# Nanobody edits at the Trp-Cys-Pro patch of a thioredoxin domain

A proline marked the site, at the point where a loop ending in tryptophan and cysteine turned into a helix. It belonged to the target, a eukaryotic thioredoxin domain-containing protein, and the binder was a 119-residue nanobody (VHH). All structures and binding outcomes described here were computed, and none was measured in an experiment.

Target sequence: MPIITDYKLPSSVDALDLTAESNSPFFISFHASRDPNTGEPWCPDVRAALPPLKAAFSADAGPRVAFIEVGHRPEWRDTTNVYRTKWNVRNLPTLARYERVDGKVKEVGRLVEGEILDSKRLKEFINGSSASL

Starting nanobody: QVKLQESGGGLVQPGGSLRLSCASSVPLTGKYYRGWYRQAPGKQRELVAGIISIGYTNYADSVKGRFTISRDDAKNTVFLQMNSLTTEDTAVYYCNAEVGVRGDWDGYWGQGTQVTVSS

Residues were numbered sequentially along each chain, not by an antibody scheme. The proline, target Pro44, was met by binder Tyr33, Ile52, Glu98 and Trp105, while the nanobody framework lay against the target loop from Pro36 to Glu40. Each mutant was made from, and compared with, the best design so far, called the baseline.

## The CDR loops around the target's proline

Tyr33Asp/Asp104Glu was predicted to impair binding severely. In the baseline, binder Tyr33 of CDR1 packed on target Pro44 and Arg47, and binder Asp104 of CDR3 formed salt bridges with target Arg73 and Arg77. The mutant could not be placed reliably on the target. Glutamate preserved the charge at 104, whereas aspartate removed a broad ring at 33, making lost packing the likelier cause, although the edits were not separated.

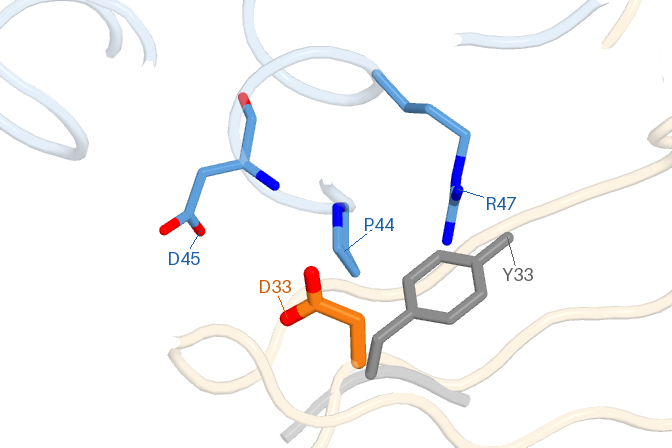
Tyr33Asp, overlaid on the baseline pose, near target Pro44, Asp45 and Arg47, with the old side chain gray, the new one orange and target residues blue. In every panel, a dashed line is a polar contact in that particular model; a bond that most other predictions lack is treated as absent in the text.

Ile54Arg/Asn96Phe was also expected to reduce affinity sharply. Binder Ile54 of CDR2 had only grazed target Gly114 and Leu117, and binder Asn96 of CDR3 had just reached target Arg47. No dependable complex emerged. Such light contacts did not account for the loss, though either larger side chain may have crowded the interface.

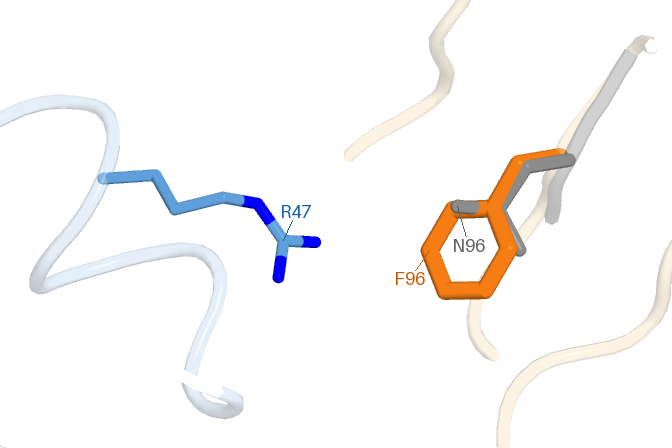
Asn96Phe, overlaid on the baseline pose, beside target Arg47.

With Trp105Leu, the nanobody was far less likely to bind, by the model. The CDR3 tryptophan had rested on target Cys43 and Pro44 and made a backbone hydrogen bond to target Arg73, but the mutant had no well-defined pose. Because leucine is also hydrophobic, the position appeared to need the size or flat face of the indole ring.

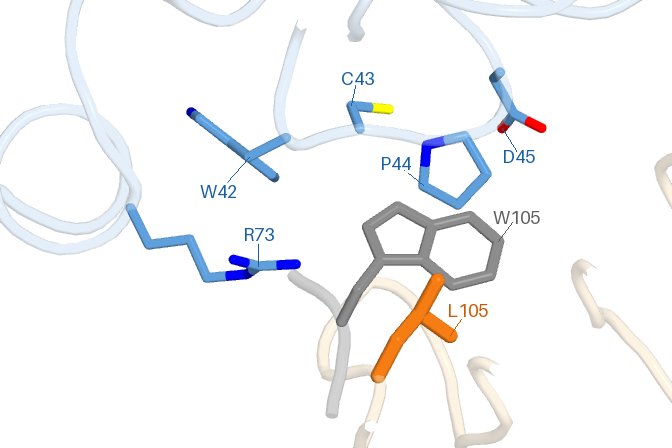
Trp105Leu with target Trp42, Cys43, Pro44, Asp45 and Arg73.

Ile54Leu was predicted to improve binding, and it became the baseline. The isoleucine had brushed target Gly114 and Leu117, and the leucine brushed only Gly114. The contacts offered no explanation for the gain.

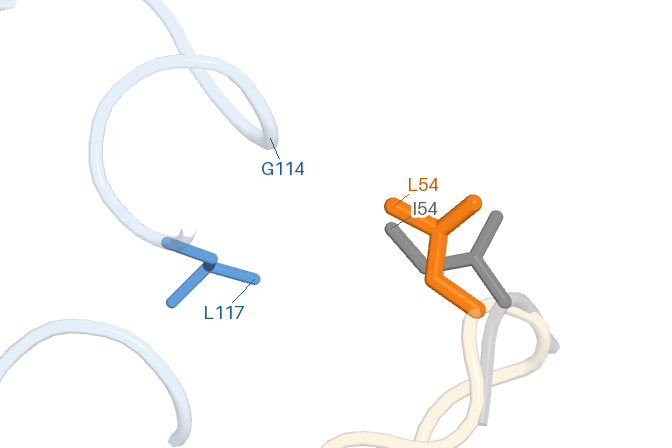
Ile54Leu beside target Gly114 and Leu117.

Tyr33Met/Trp105Arg was predicted to be strongly deleterious and left the binding mode uncertain. It removed both of the binder's aromatic rings from target Pro44. Proline stacks well against such rings, and flexible side chains probably made poor substitutes. Arg105 may also have been repelled by target Arg73.

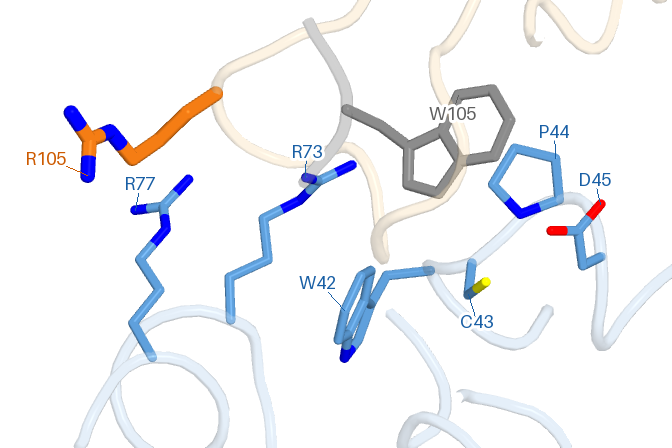
Trp105Arg, overlaid on the baseline pose, with target Trp42 to Asp45, Arg73 and Arg77.

## CDR2 against the target's helices

Asn58Leu was expected to enhance affinity greatly and was carried forward. Binder Asn58 of CDR2 had packed on target Ala48, whereas the leucine packed on target Arg47. Binder Tyr37, in the framework, also gained a hydrogen bond to that arginine. The stem of an arginine is nonpolar, so leucine may have supported it in a position where its charged tip could meet the tyrosine.

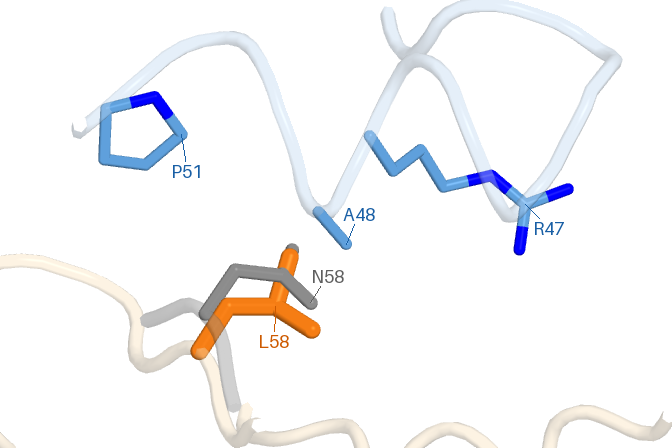
Asn58Leu with target Arg47, Ala48 and Pro51.

For Ile52Leu/Glu98Asp, the prediction was a large impairment of binding. Binder Ile52 of CDR2 had packed on target Ala48, while binder Glu98 of CDR3 had lain against target Pro44 and formed salt bridges with Arg47 and Arg73. The model found no convincing placement for the mutant. Aspartate carries the same charge as glutamate but is one carbon shorter, and it may have fallen short of the arginines.

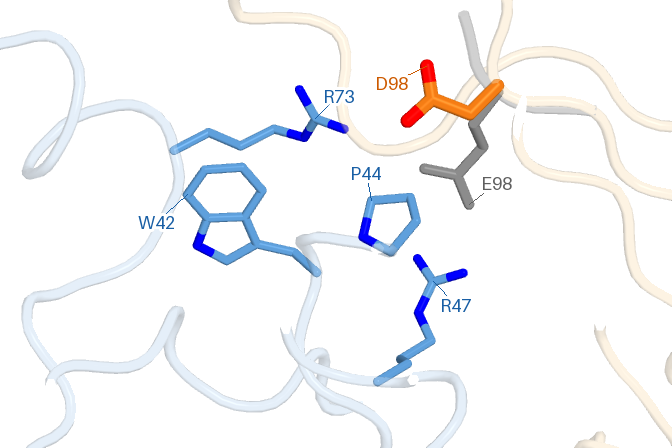
Glu98Asp, overlaid on the baseline pose, with target Trp42, Pro44, Arg47 and Arg73.

Ile52Leu alone was predicted to impair binding, though less than the pair had. The leucine touched target Pro44 as well as Ala48. Nearby, binder Tyr56 gained packing on Ala48 but lost its hydrogen bond to the backbone of target Leu117, suggesting that the altered branching had shifted CDR2. The milder result implied that Glu98Asp had contributed substantially to the previous loss.

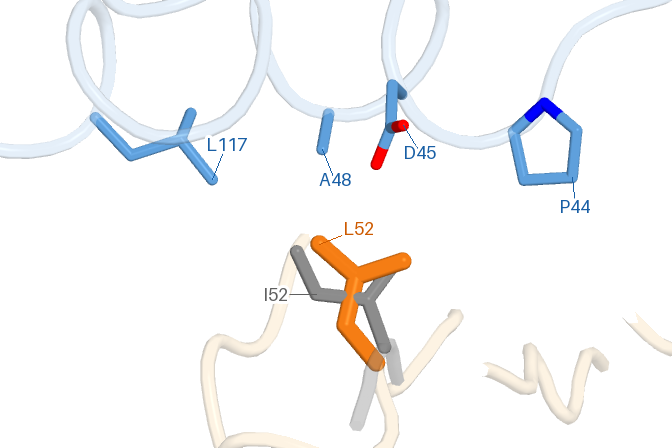
Ile52Leu with target Pro44, Asp45, Ala48 and Leu117.

Tyr56Trp made binding less likely, by the model. The tryptophan still packed on target Leu117 but did not reproduce the tyrosine's hydrogen bond to its backbone. Binder Asp104 gained packing on target Arg77, which did not compensate. The missing hydroxyl, the bulkier ring or both could have been responsible.

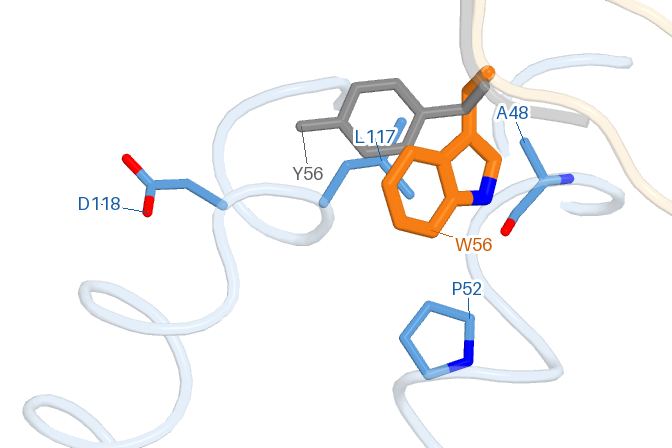
Tyr56Trp with target Ala48, Pro52, Leu117 and Asp118.

## The centre of the site and the Leu117 edge

Glu98Pro was predicted to be highly deleterious, and no reliable pose remained. The edit removed the carboxylate that had paired with target Arg47 and Arg73. Proline also restricts the backbone and lacks an amide hydrogen, so it may have distorted the base of CDR3.

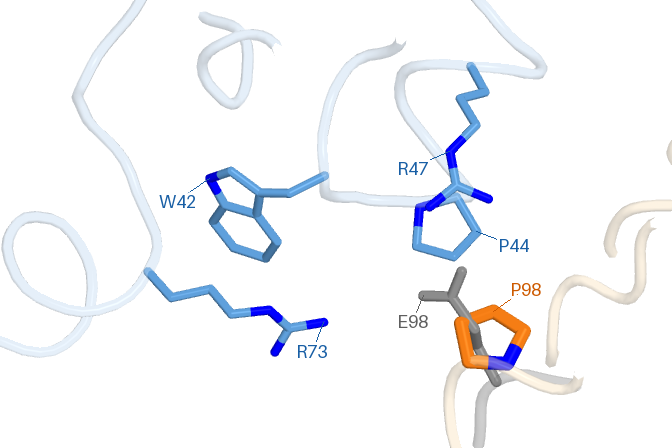
Glu98Pro, overlaid on the baseline pose, with target Trp42, Pro44, Arg47 and Arg73.

A steep fall in affinity was expected from Tyr33Arg. The binder's ring had covered target Pro44 and Arg47, and without it the model could not settle on a complex. As a single edit, this showed that position 33 was sensitive in its own right. Lost ring packing would fit every replacement made there so far, and a positive charge beside Arg47 probably added to the cost.

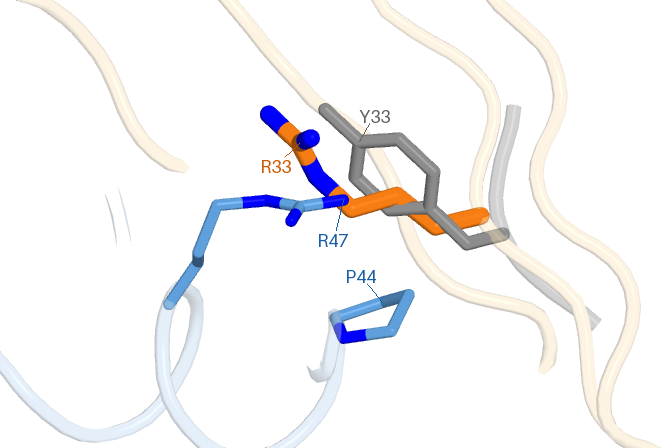
Tyr33Arg beside target Pro44 and Arg47.

Tyr33Trp/Tyr56Phe was predicted to impair binding markedly. Both binder positions stayed aromatic, yet the mutant had no trustworthy pose. Tryptophan may have been too large for the space against target Pro44 and Arg47, and phenylalanine had no hydroxyl to offer the backbone of target Leu117.

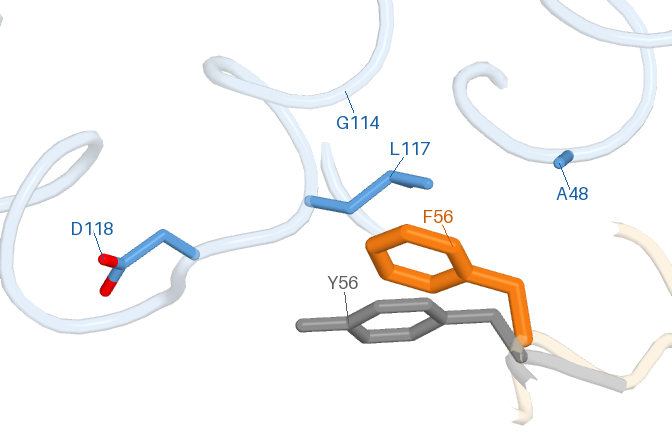
Tyr56Phe, overlaid on the baseline pose, with target Ala48, Gly114, Leu117 and Asp118.

The Tyr56Phe/Trp105His mutant was much less likely to bind, by the model, and its placement was likewise unresolved. Besides removing the hydroxyl near target Leu117, it put a smaller, more polar ring in place of the indole on target Pro44. Like the earlier replacements of binder Trp105, histidine probably covered too little of that surface.

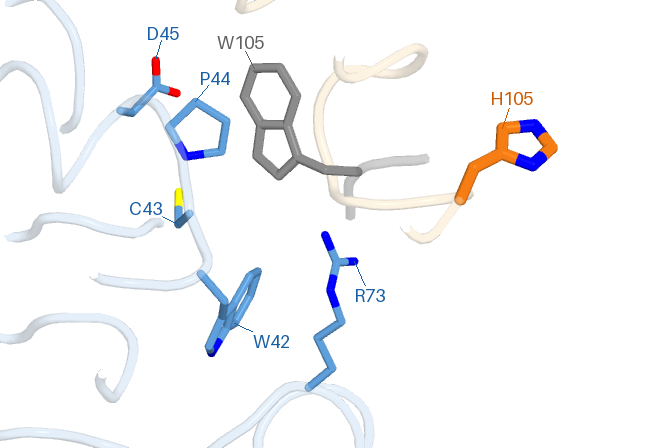
Trp105His, overlaid on the baseline pose, with target Trp42 to Asp45 and Arg73.

Tyr56Phe/Asn96Val was expected to reduce affinity. Binder Phe56 kept the packing on target Leu117 without the backbone hydrogen bond. Binder Val96 had no persistent target contact, and the hydrogen bond from binder Tyr37 to target Arg47 disappeared. Either edit could have caused the decline. Because this mutant retained a pose with Phe56, the larger losses in the previous two probably owed much to Tyr33Trp and Trp105His.

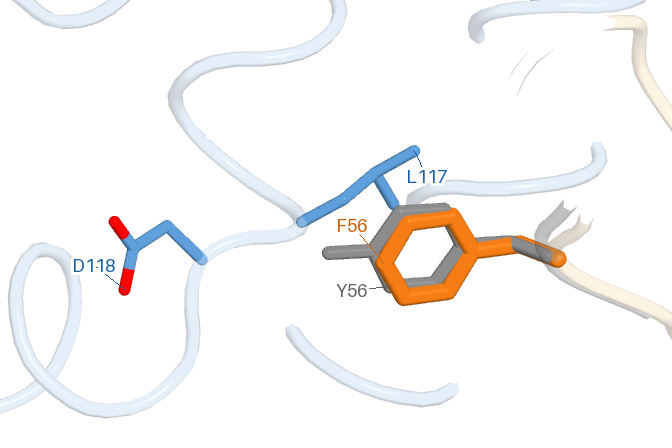
Tyr56Phe beside target Leu117 and Asp118.

Tyr56Arg was predicted to be severely deleterious. The arginine still lay against target Leu117, but the backbone hydrogen bond was gone. The tryptophan and phenylalanine mutants had lost that bond at smaller cost, so this leucine appeared to favor an aromatic neighbor over a flexible, charged one.

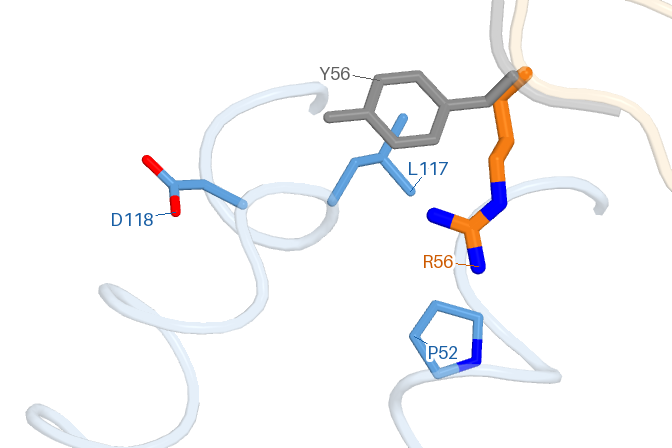
Tyr56Arg with target Pro52, Leu117 and Asp118.

Glu98Phe was predicted to impair binding heavily and gave no credible complex. A phenyl ring could in principle have packed on target Pro44, but it could not replace the salt bridges to Arg47 and Arg73. Together with the aspartate and proline mutants, it suggested that binder position 98 needed both a negative charge and sufficient reach.

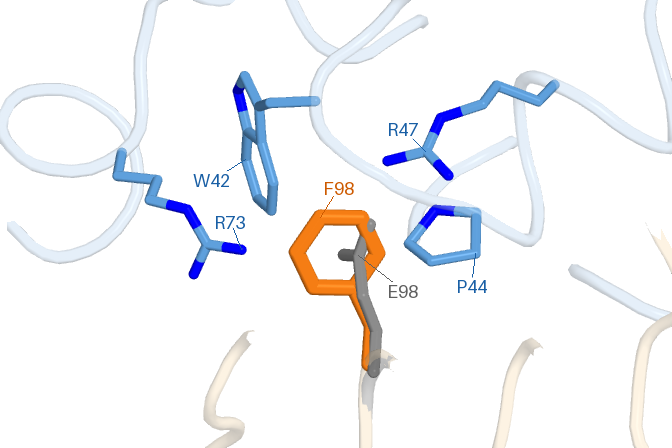
Glu98Phe, overlaid on the baseline pose, with target Trp42, Pro44, Arg47 and Arg73.

## CDR2 and CDR3 at the charged residues

Leu58Phe/Gly100Arg was predicted to be beneficial, and both edits entered the baseline. Binder Phe58 packed on target Arg47 and Ala48, where leucine had covered only the arginine. In CDR3, Gly100 had made no lasting contact, whereas Arg100 formed a salt bridge with target Glu113. Broader packing and the added charge pair were both plausible causes, and neither edit was tested alone. Binder Tyr56 gained packing on Ala48 and lost its hydrogen bond to the target Leu117 backbone, so that bond was not indispensable.

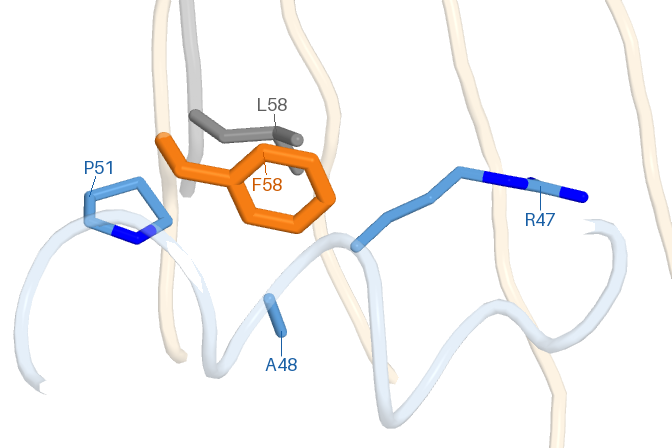
Leu58Phe with target Arg47, Ala48 and Pro51.

Glu98Tyr/Trp105Glu was expected to lower affinity drastically. In this baseline, both binder residues packed on target Pro44, with Glu98 salt-bridged to Arg47 and Trp105 making its backbone hydrogen bond to Arg73. The mutant could not be positioned with any certainty. It still offered an acid and a ring, but in exchanged positions, which suggested that each was needed in its original place.

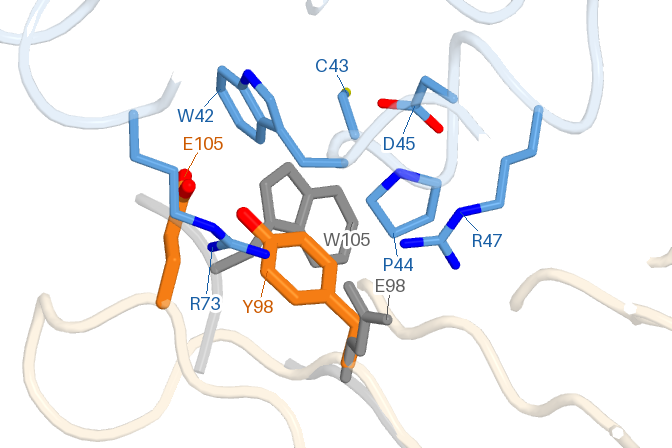
Glu98Tyr/Trp105Glu, overlaid on the baseline pose, with target Trp42 to Asp45, Arg47 and Arg73.

## The whole interface

The best design was the Leu58Phe/Gly100Arg mutant, which differed from the starting nanobody by Ile54Leu/Asn58Phe/Gly100Arg. It was predicted to bind far better than the start, and its interface was modelled with confidence.

Final nanobody: QVKLQESGGGLVQPGGSLRLSCASSVPLTGKYYRGWYRQAPGKQRELVAGIISLGYTFYADSVKGRFTISRDDAKNTVFLQMNSLTTEDTAVYYCNAEVRVRGDWDGYWGQGTQVTVSS

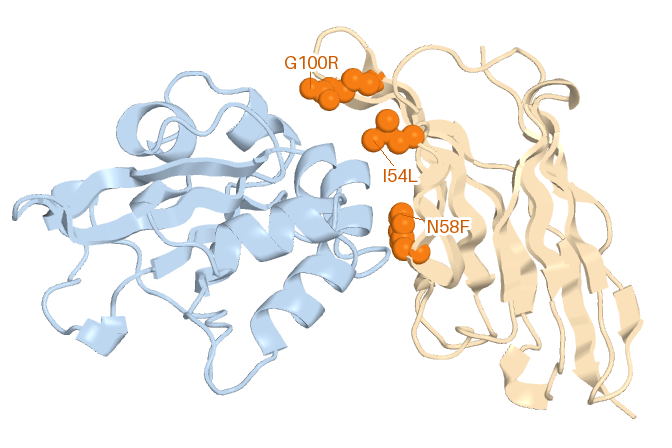
The final complex, with the target pale blue, the binder pale orange and side chains that differ from the start shown as orange spheres.

## What the predictions favored

The predictions favored a fixed core around target Pro44 and Arg47: tyrosine at binder position 33, tryptophan at 105 and a full-length glutamate at 98. Every mutant that altered one of these lost its defined pose. Around this core, the best design paired binder Lys31 with target Asp45 and Glu113, Arg100 with Glu113, and Asp104 with Arg73 and Arg77. In the framework, binder Tyr37 hydrogen-bonded to target Arg47 and joined binder Gln44 and Leu47 against the Pro36 to Glu40 loop.

The room for predicted gains lay toward the edge of the site. Binder position 58 favored a hydrophobic side chain against target Arg47, either leucine or, in company with Arg100, phenylalanine. Leucine was preferred to isoleucine at 54, the reverse held at 52, and tyrosine remained the best partner for target Leu117 at 56. The predictions argued against shrinking or charging the rings on Pro44, shortening or neutralizing Glu98, and placing arginine at 33 or 56. They also gave no support to replacing binder Asn96, although it was only changed alongside other edits.